Substitutions in a minibinder against heat shock protein 70

The starting design was a 91-residue minibinder that laid one strand alongside a strand of its target and packed helices against the surrounding surface. The target was heat shock protein 70 from flowering plants (Mesangiospermae), possibly a single domain of it. Nothing was measured in the laboratory: all structures and effects on binding are computed predictions.

Target sequence: MASNNNGKTIGIDYGTTNCLMAVWQNNLVEVIPNEQGQISTSSYVAFTDTEILIGDDAKNQAFANPENTVFDVKRLIGRPFSHPSVQRNLKHWPFMIVSGPGDKPMIAVQDKGKEEGYIAEQISGMALTKMKEIAEVYFGQPVQKRRFSSGTFH

Starting binder sequence: SEEEVLKEFFKVDEKFEDLLEEITEASKDTPPMKAFKKRKRRLLGDDDDDDDDDDDDDYFFMDEEQLEELIELHEKLLEFREELREAEEQQ

This is the structural model for those sequences.
């Protein structure tokens, strides 16, 4: 832990379907809201014809794109395809998982019209990148804070 | 060759998994972890104690440099996808 350089530590609760993020600084914990002001962000990654969606945007289109909207990848990390829990969950996932080299689970999706395979670590890395972006926006806001009345700003 | 690309890919993947596991182990039972879990319960409610062991293993506390390192390894993994595709086409 290199706390001497920045004086703060980022905590991530990486859940099966949702992530929360917090900062630990000055013996205080503060939950970091996402760009929509919510305290949790969906652990979803979706592959569409034009782009990769990460987070709530991915979840919001899941009903129209179930085979290419990936979630629950924490159940795959560090486990072979043949692992009993992986095999048990295959029936419940709308996306396809196959055995890759070394019996590594590979998630097969249509990525911009092309069939691609991703390992769970690649998917989780996309989610971590999104969480980093959320933190950068949060800490990049002006130091000056103003308490507004509830309701519409203007 | 395809074999060389795959060997390097799994080498990078192993580094990613090792770093994540190291961060996870170092985070257990720390004051930041305990404070985060307490704050999470207050914000989301303590609806159910059936929290299962699965959730405890995914709490990570890392500094910004560790997070950047994980992301750099992830980006390398993504770059190998294209290299692997090119190697397959050459066969």
């Amino acid at each position: 832990m290199a706390s001497n350089n920045n004086g703060k530590t980022i905590g991530i609760d990486y859940g099966t379907t949702n992530c929360l993020m917090a900062v630990w600084q000055n013996n205080l914990v503060e939950v970091i809201p996402n760009e929509q002001g919510q305290i949790s962000t969906s652990s979803y990654v979706a592959f569409t014809d034009t782009e990769i969606l990460i987070g709530d945007d991915a979840k919001n289109q899941a009903f129209a794109n179930p085979e290419n909207t990936v979630f629950d990848v924490k159940r795959l990390i560090g486990r072979p395809f043949s692992h009993p829990s992986v095999q048990r969950n295959l029936k419940h996932w709308p996306f396809m998982i196959v055995s890759g080299p070394g019996d590594k689970p590979m998630i097969a999706v249509q990525d911009k019209g092309k069939e691609e395979g991703y390992i769970a670590e690649q998917i989780s890395g996309m989610a971590l990148t999104k969480m980093k972006e959320i933190a950068e926006v949060y800490f990049g806001q002006p130091v000056q804070k103003r308490r507004f009345s509830s309701g519409t700003f203007h | 060759s395809e074999e060389e690309v795959l060997k390097e890919f799994f080498k990078v993947d192993e580094k990613f998994e090792d770093l994540l596991e190291e961060i996870t182990e170092a985070s257990k039972d720390t004051p930041p972890m305990k404070a985060f879990k307490k704050r999470k319960r207050r914000l989301l409610g303590d609806d159910d104690d059936d929290d299962d062991d699965d959730d405890d293993d995914d709490y990570f506390f890392m500094d910004e440099e560790q997070l950047e390192e994980l992301i750099e390894l992830h980006e390398k993994l993504l770059e190998f996808r294209e290299e692997l595709r090119e190697a397959e086409e050459q066969q």

Binder D58, F60 and M62 formed backbone hydrogen bonds with target Y14, I12 and I10. The binder's second helix set F36 against the target's strands, while its first and fourth helices met the helical stretch from target E121 to K132.

The first variant combined F36→V and R81→W. F36 had covered target G11 to D13 and L20 to A22, while R81 had formed a salt bridge with target E116 and a hydrogen bond with Y118. The pair was expected to hurt, and the starting design remained the running best. No reliable pose emerged, so lost packing from the smaller valine and lost charge pairing from tryptophan are only possible explanations.

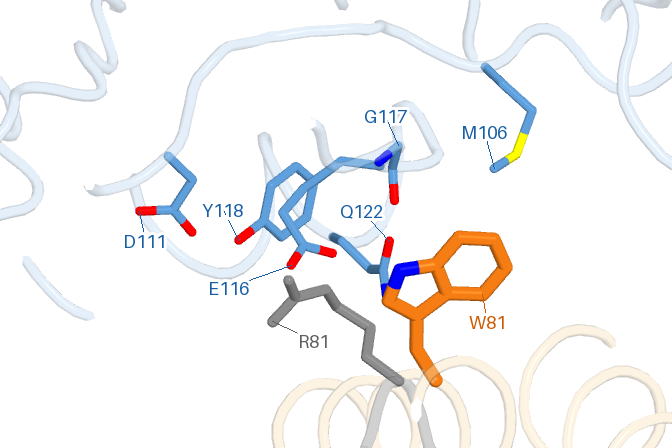
R81→W is laid onto the starting pose near target E116 and Y118, with the old side chain gray, the new one orange and target residues blue. In every panel, a dashed line is a polar contact in that particular model; the discussion ignores those that don't recur across predictions.

Next came D57→H and H74→F. D57 had no steady partner, and H74 lay against target Q122, G125 and M126. The modelled interaction got stronger, and both were kept. H57 hydrogen-bonded to target D13, F74 added target F148, and binder D56 engaged target T16 and R75. Removing a negative charge near target D13 may have helped, as may the added nonpolar packing.

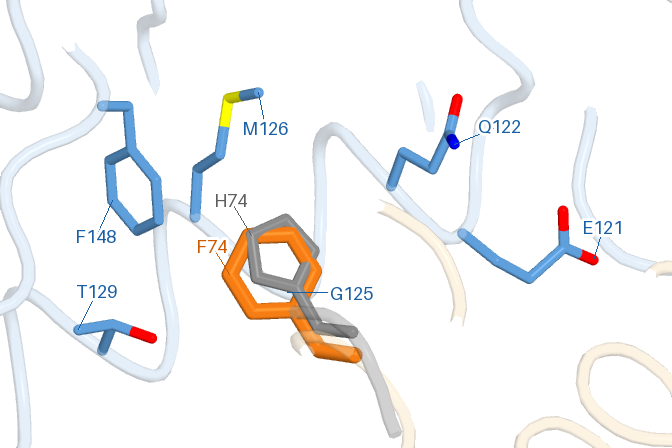
H74→F is shown with target Q122, G125, M126 and F148.

M62→I and R81→Q followed. M62 had bonded to target I10 through its backbone, and R81 to target E116 and G117. This pair was computed to be favorable and joined the running best. I62 kept the backbone bond and also packed against target I10, while Q81 hydrogen-bonded to target G117 and Q122 and touched Y118. Isoleucine suits strands and glutamine can both donate and accept hydrogen bonds, so either could have contributed.

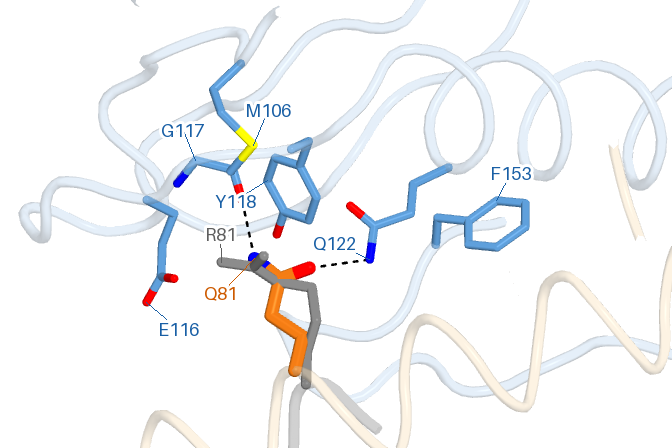
R81→Q is shown with target G117, Y118 and Q122.

Another variant carried D13→L and F60→Y. Binder D13 had formed a salt bridge with target K104, close to the like-charged E121, and F60 had rested on target I12. The modelled interaction weakened, and both were dropped. L13 still touched target K104 but could not pair with its charge, while Y60 kept the strand contacts. The lost bridge or a hydroxyl in nonpolar surroundings may have been the cost.

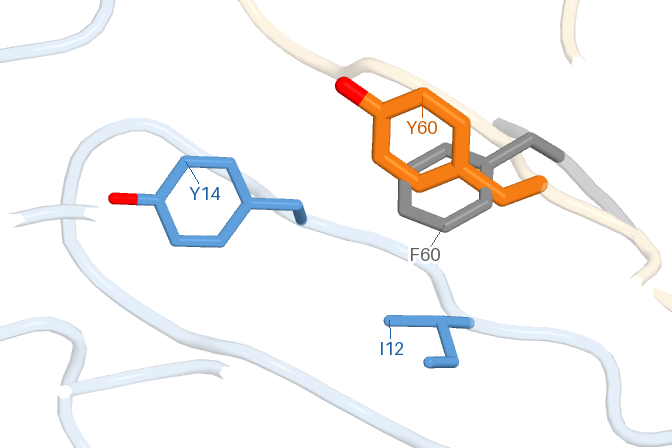
F60→Y is shown with target I12 and Y14.

E17→N and I71→Y replaced a glutamate lying by target K104 and E121 and an isoleucine against target K132 and R146. The prediction hardly moved, leaving the running best in place. N17 hydrogen-bonded to target E121 and Y71 reached target T129, perhaps offsetting losses that included the bridge to K104.

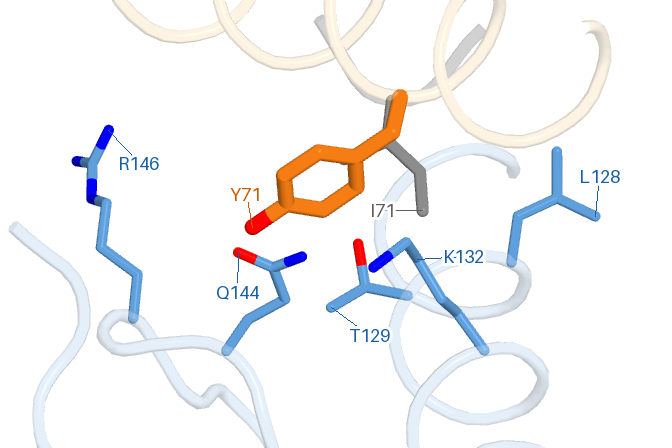
I71→Y is shown with target T129, K132 and R146.

F74→N alone removed the ring touching target Q122, G125, M126 and F148. It was expected neither to help nor to hurt, and was not adopted. N74 touched only target G125. The contacts do not explain this tolerance, which cautions against crediting phenylalanine for the earlier gain.

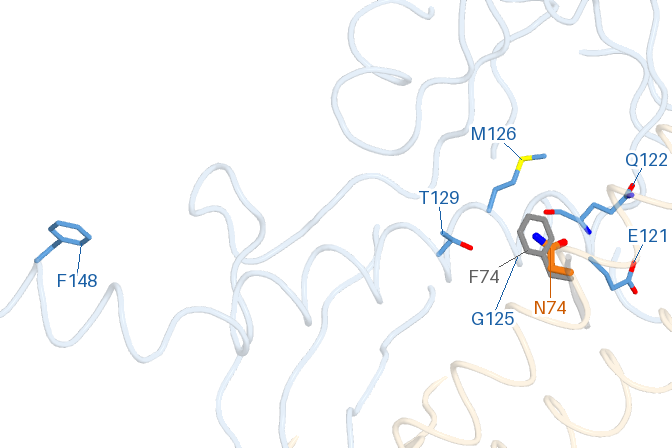
F74→N is shown with target Q122, G125, M126 and F148.

In the second helix, P32→I and F36→H changed a proline on target W24 and the ring spanning the target's strands. The result was computed to be unfavorable and was discarded. I32 still met target W24, but H36 retained only target D13. Together with the valine variant, this suggests that the site prefers a large nonpolar side chain, although neither change at binder position 36 was tested alone.

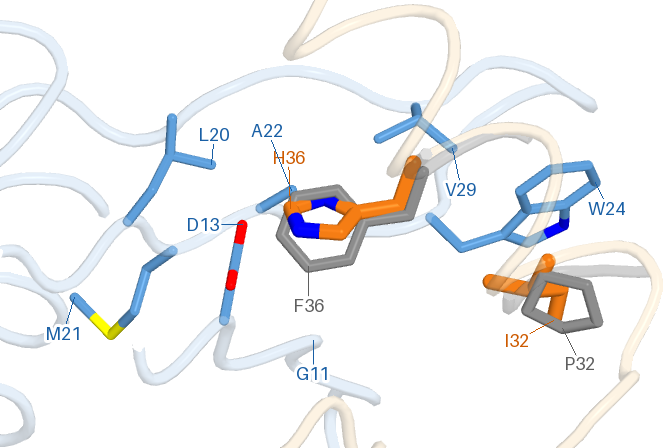
F36→H and P32→I are shown with target D13, L20, A22 and W24.

L67→Q and L77→A replaced leucines resting on target K132 and Q122, respectively. These substitutions were expected to hurt and were left behind. Q67 hydrogen-bonded to target K8 and K132, A77 still touched target Q122 without the former hydrogen bond, and salt bridges to target R75 and R146 disappeared elsewhere. The new polar bonds apparently could not make up for these losses and the reduced nonpolar bulk.

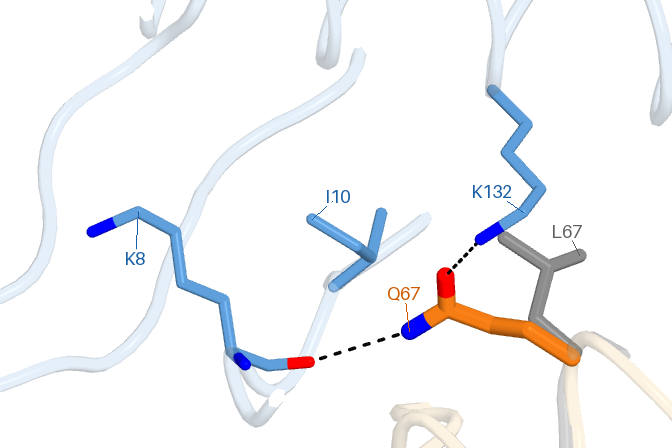
L67→Q is shown with target K8, I10 and K132.

L78→M altered a residue lying against target Q122 and F148. The modelled interaction grew stronger, making this the running best. M78 lay against target Y118, Q122 and M126, so its longer, flexible side chain probably fitted this largely nonpolar patch better than branched leucine.

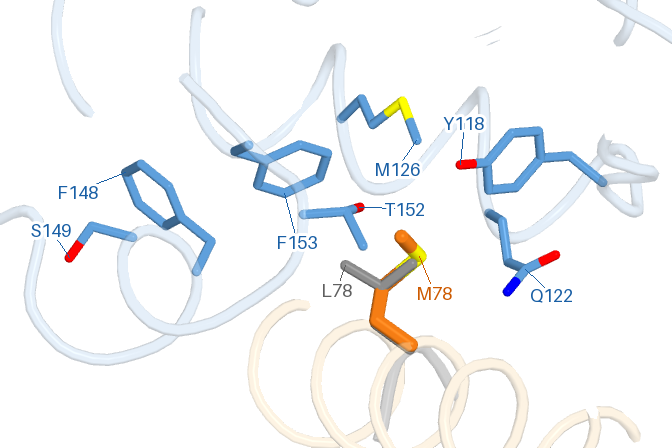
L78→M is shown with target Y118, Q122, M126 and F148.

D13→G and E17→R changed the binder's acidic residues that bridged to target K104 but also sat near target E121. The pair was expected to help and was carried forward. G13 made only glancing contact, R17 reached target I77, G78 and E121, and binder F16 spread onto target S124, G125 and L128. Less charge repulsion and closer packing plausibly outweighed the lost bridges, though the substitutions' shares cannot be separated.

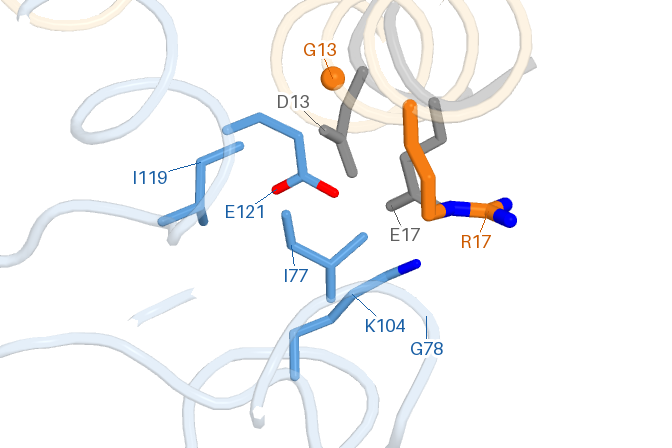
E17→R and D13→G are shown with target I77, G78, K104 and E121.

A35→Q came with E82→K. A35 had touched target W24 and V29, whereas E82 merely grazed target S149 and S150. The modelled interaction stayed about level, and neither was kept. Q35 hydrogen-bonded to the backbone of target N27 and V29 but left W24, possibly an even trade. K82 only brushed target H154.

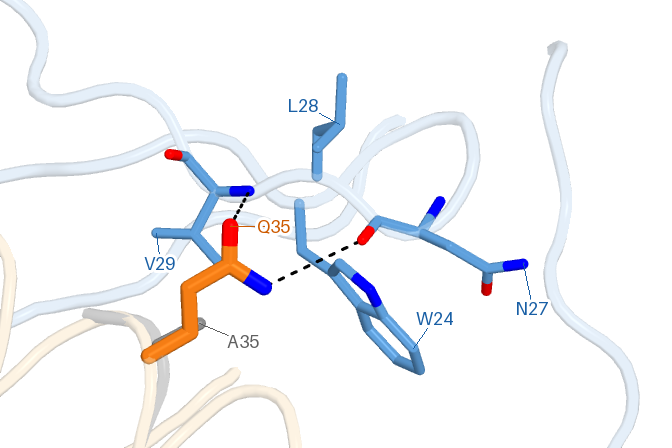
A35→Q is shown with target W24, N27, L28 and V29.

A35→Q was then tried alone, replacing the same alanine on target W24 and V29. It too was computed to be neutral and was set aside. Q35 touched target L28 and bonded to the backbone of V29, again seemingly exchanging one contact for another.

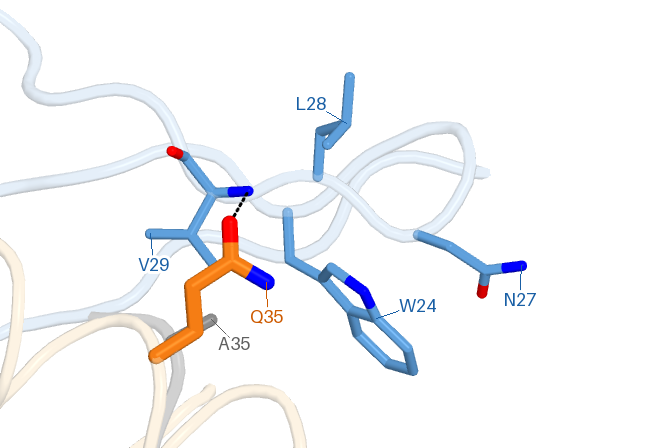
A35→Q alone is shown with target W24, L28 and V29.

D48→P and I71→L changed an aspartate with no lasting partner and the isoleucine on target T129, K132 and R146. Predicted binding was much the same, so the running best stood. P48 found no steady contact either, and L71 swapped target T129 for L128, suggesting comparable packing.

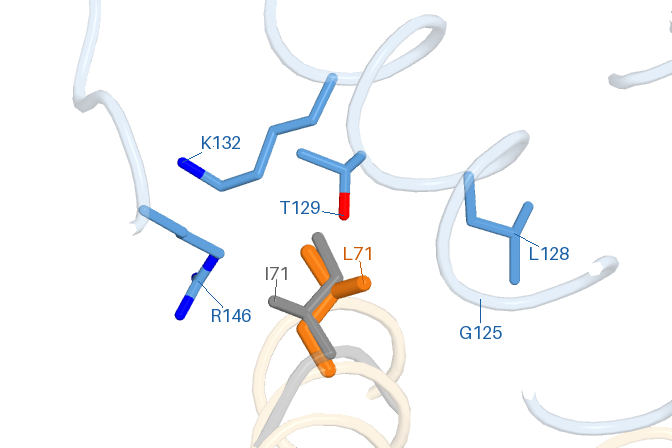
I71→L is shown with target L128, T129, K132 and R146.

F74→L replaced a ring that now touched target T129 as well as Q122, G125, M126 and F148. Little change was computed, and phenylalanine stayed. Leucine held all those contacts except T129, consistent with the tolerance seen for asparagine.

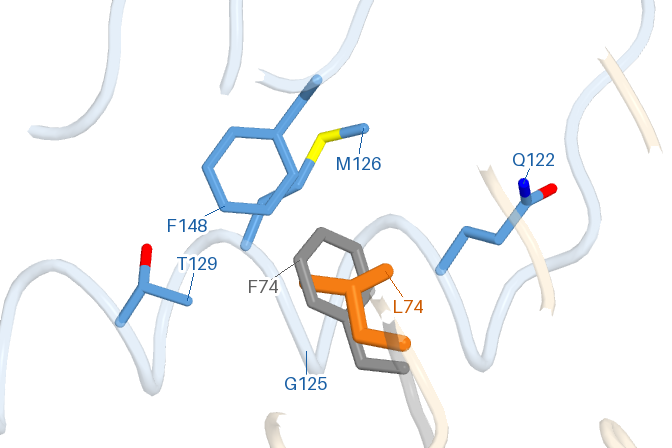
F74→L is shown with target Q122, M126, T129 and F148.

I71→L by itself revisited the contact with target T129, K132 and R146. The modelled interaction got neither stronger nor weaker, and isoleucine remained. L71 kept these partners and gained target L128 as binder L70 lost it, so packing was probably just redistributed.

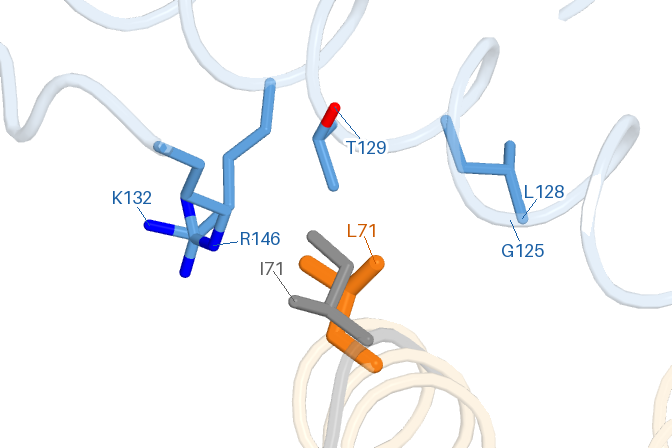
I71→L alone is shown with target L128, T129, K132 and R146.

L67→M was paired with F74→L. L67 had lain on target L128 and K132, and F74 on the patch around target M126. The pair was expected to make little difference and was not retained. M67 kept the same partners and L74 again lost only target T129, so similar nonpolar side chains appeared to serve equally well.

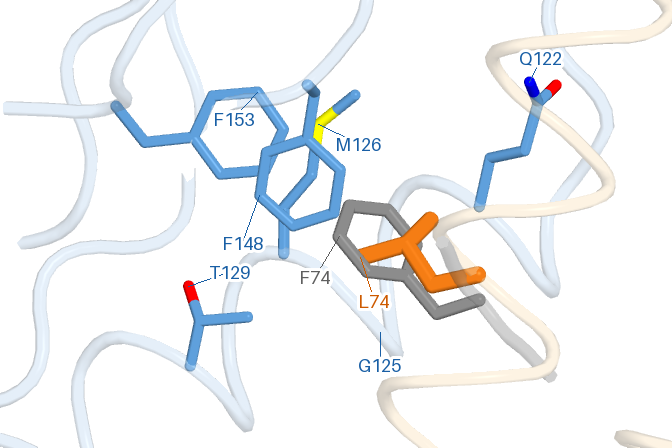
F74→L is shown with target Q122, G125, M126 and F148.

A35→Q and D53→E changed the alanine on target W24 and V29 and an aspartate without steady contacts. The computed effect was neutral, and the running best was unchanged. Q35 again bonded to the backbone of target V29, while E53 remained unengaged and presumably added little.

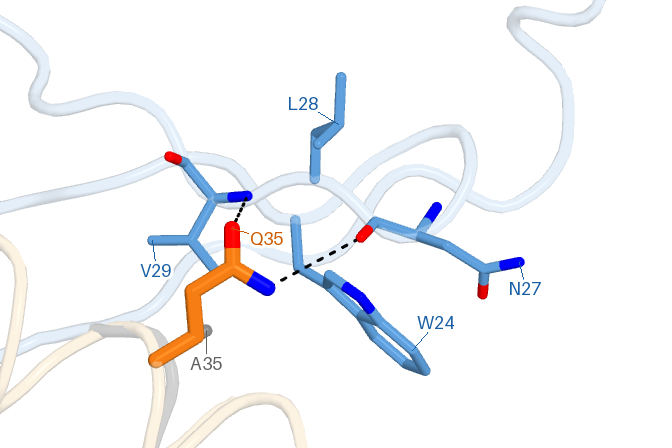
A35→Q is shown with target W24, L28 and V29.

The best design overall carried D13→G, E17→R, D57→H, M62→I, H74→F, L78→M and R81→Q. Its modelled interaction was far stronger than that of the starting design, and its interface was predicted with confidence.

Final binder sequence: SEEEVLKEFFKVGEKFRDLLEEITEASKDTPPMKAFKKRKRRLLGDDDDDDDDDDDHDYFFIDEEQLEELIELFEKLMEFQEELREAEEQQ

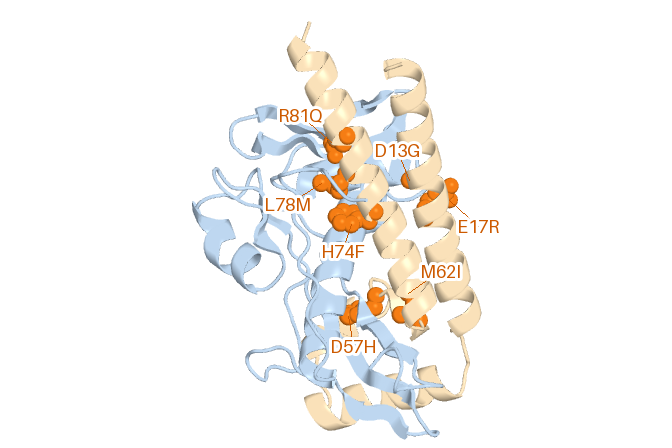
The final complex is shown with the target pale blue, the binder pale orange and the side chains that differ from the start as orange spheres.

The predictions favored a binder whose positions 58 to 62 paired with the target strand from I10 to Y14, with nonpolar F60 and I62, and with H57 and the large ring of F36 beside target D13. Along the target's helix they favored nonpolar binder residues at 16, 67 and 77, a hydrogen-bonding glutamine at 81, and flexible methionine at 78, the only gain traced to a single substitution. Near target E121, binder glycine at 13 with arginine at 17 was preferred to acidic residues. Binder positions 35, 71 and 74 tolerated the alternatives tried. Judging from paired substitutions only, the predictions favored avoiding a small or polar residue at 36, tryptophan at 81, leucine at 13 with tyrosine at 60, and glutamine at 67 with alanine at 77.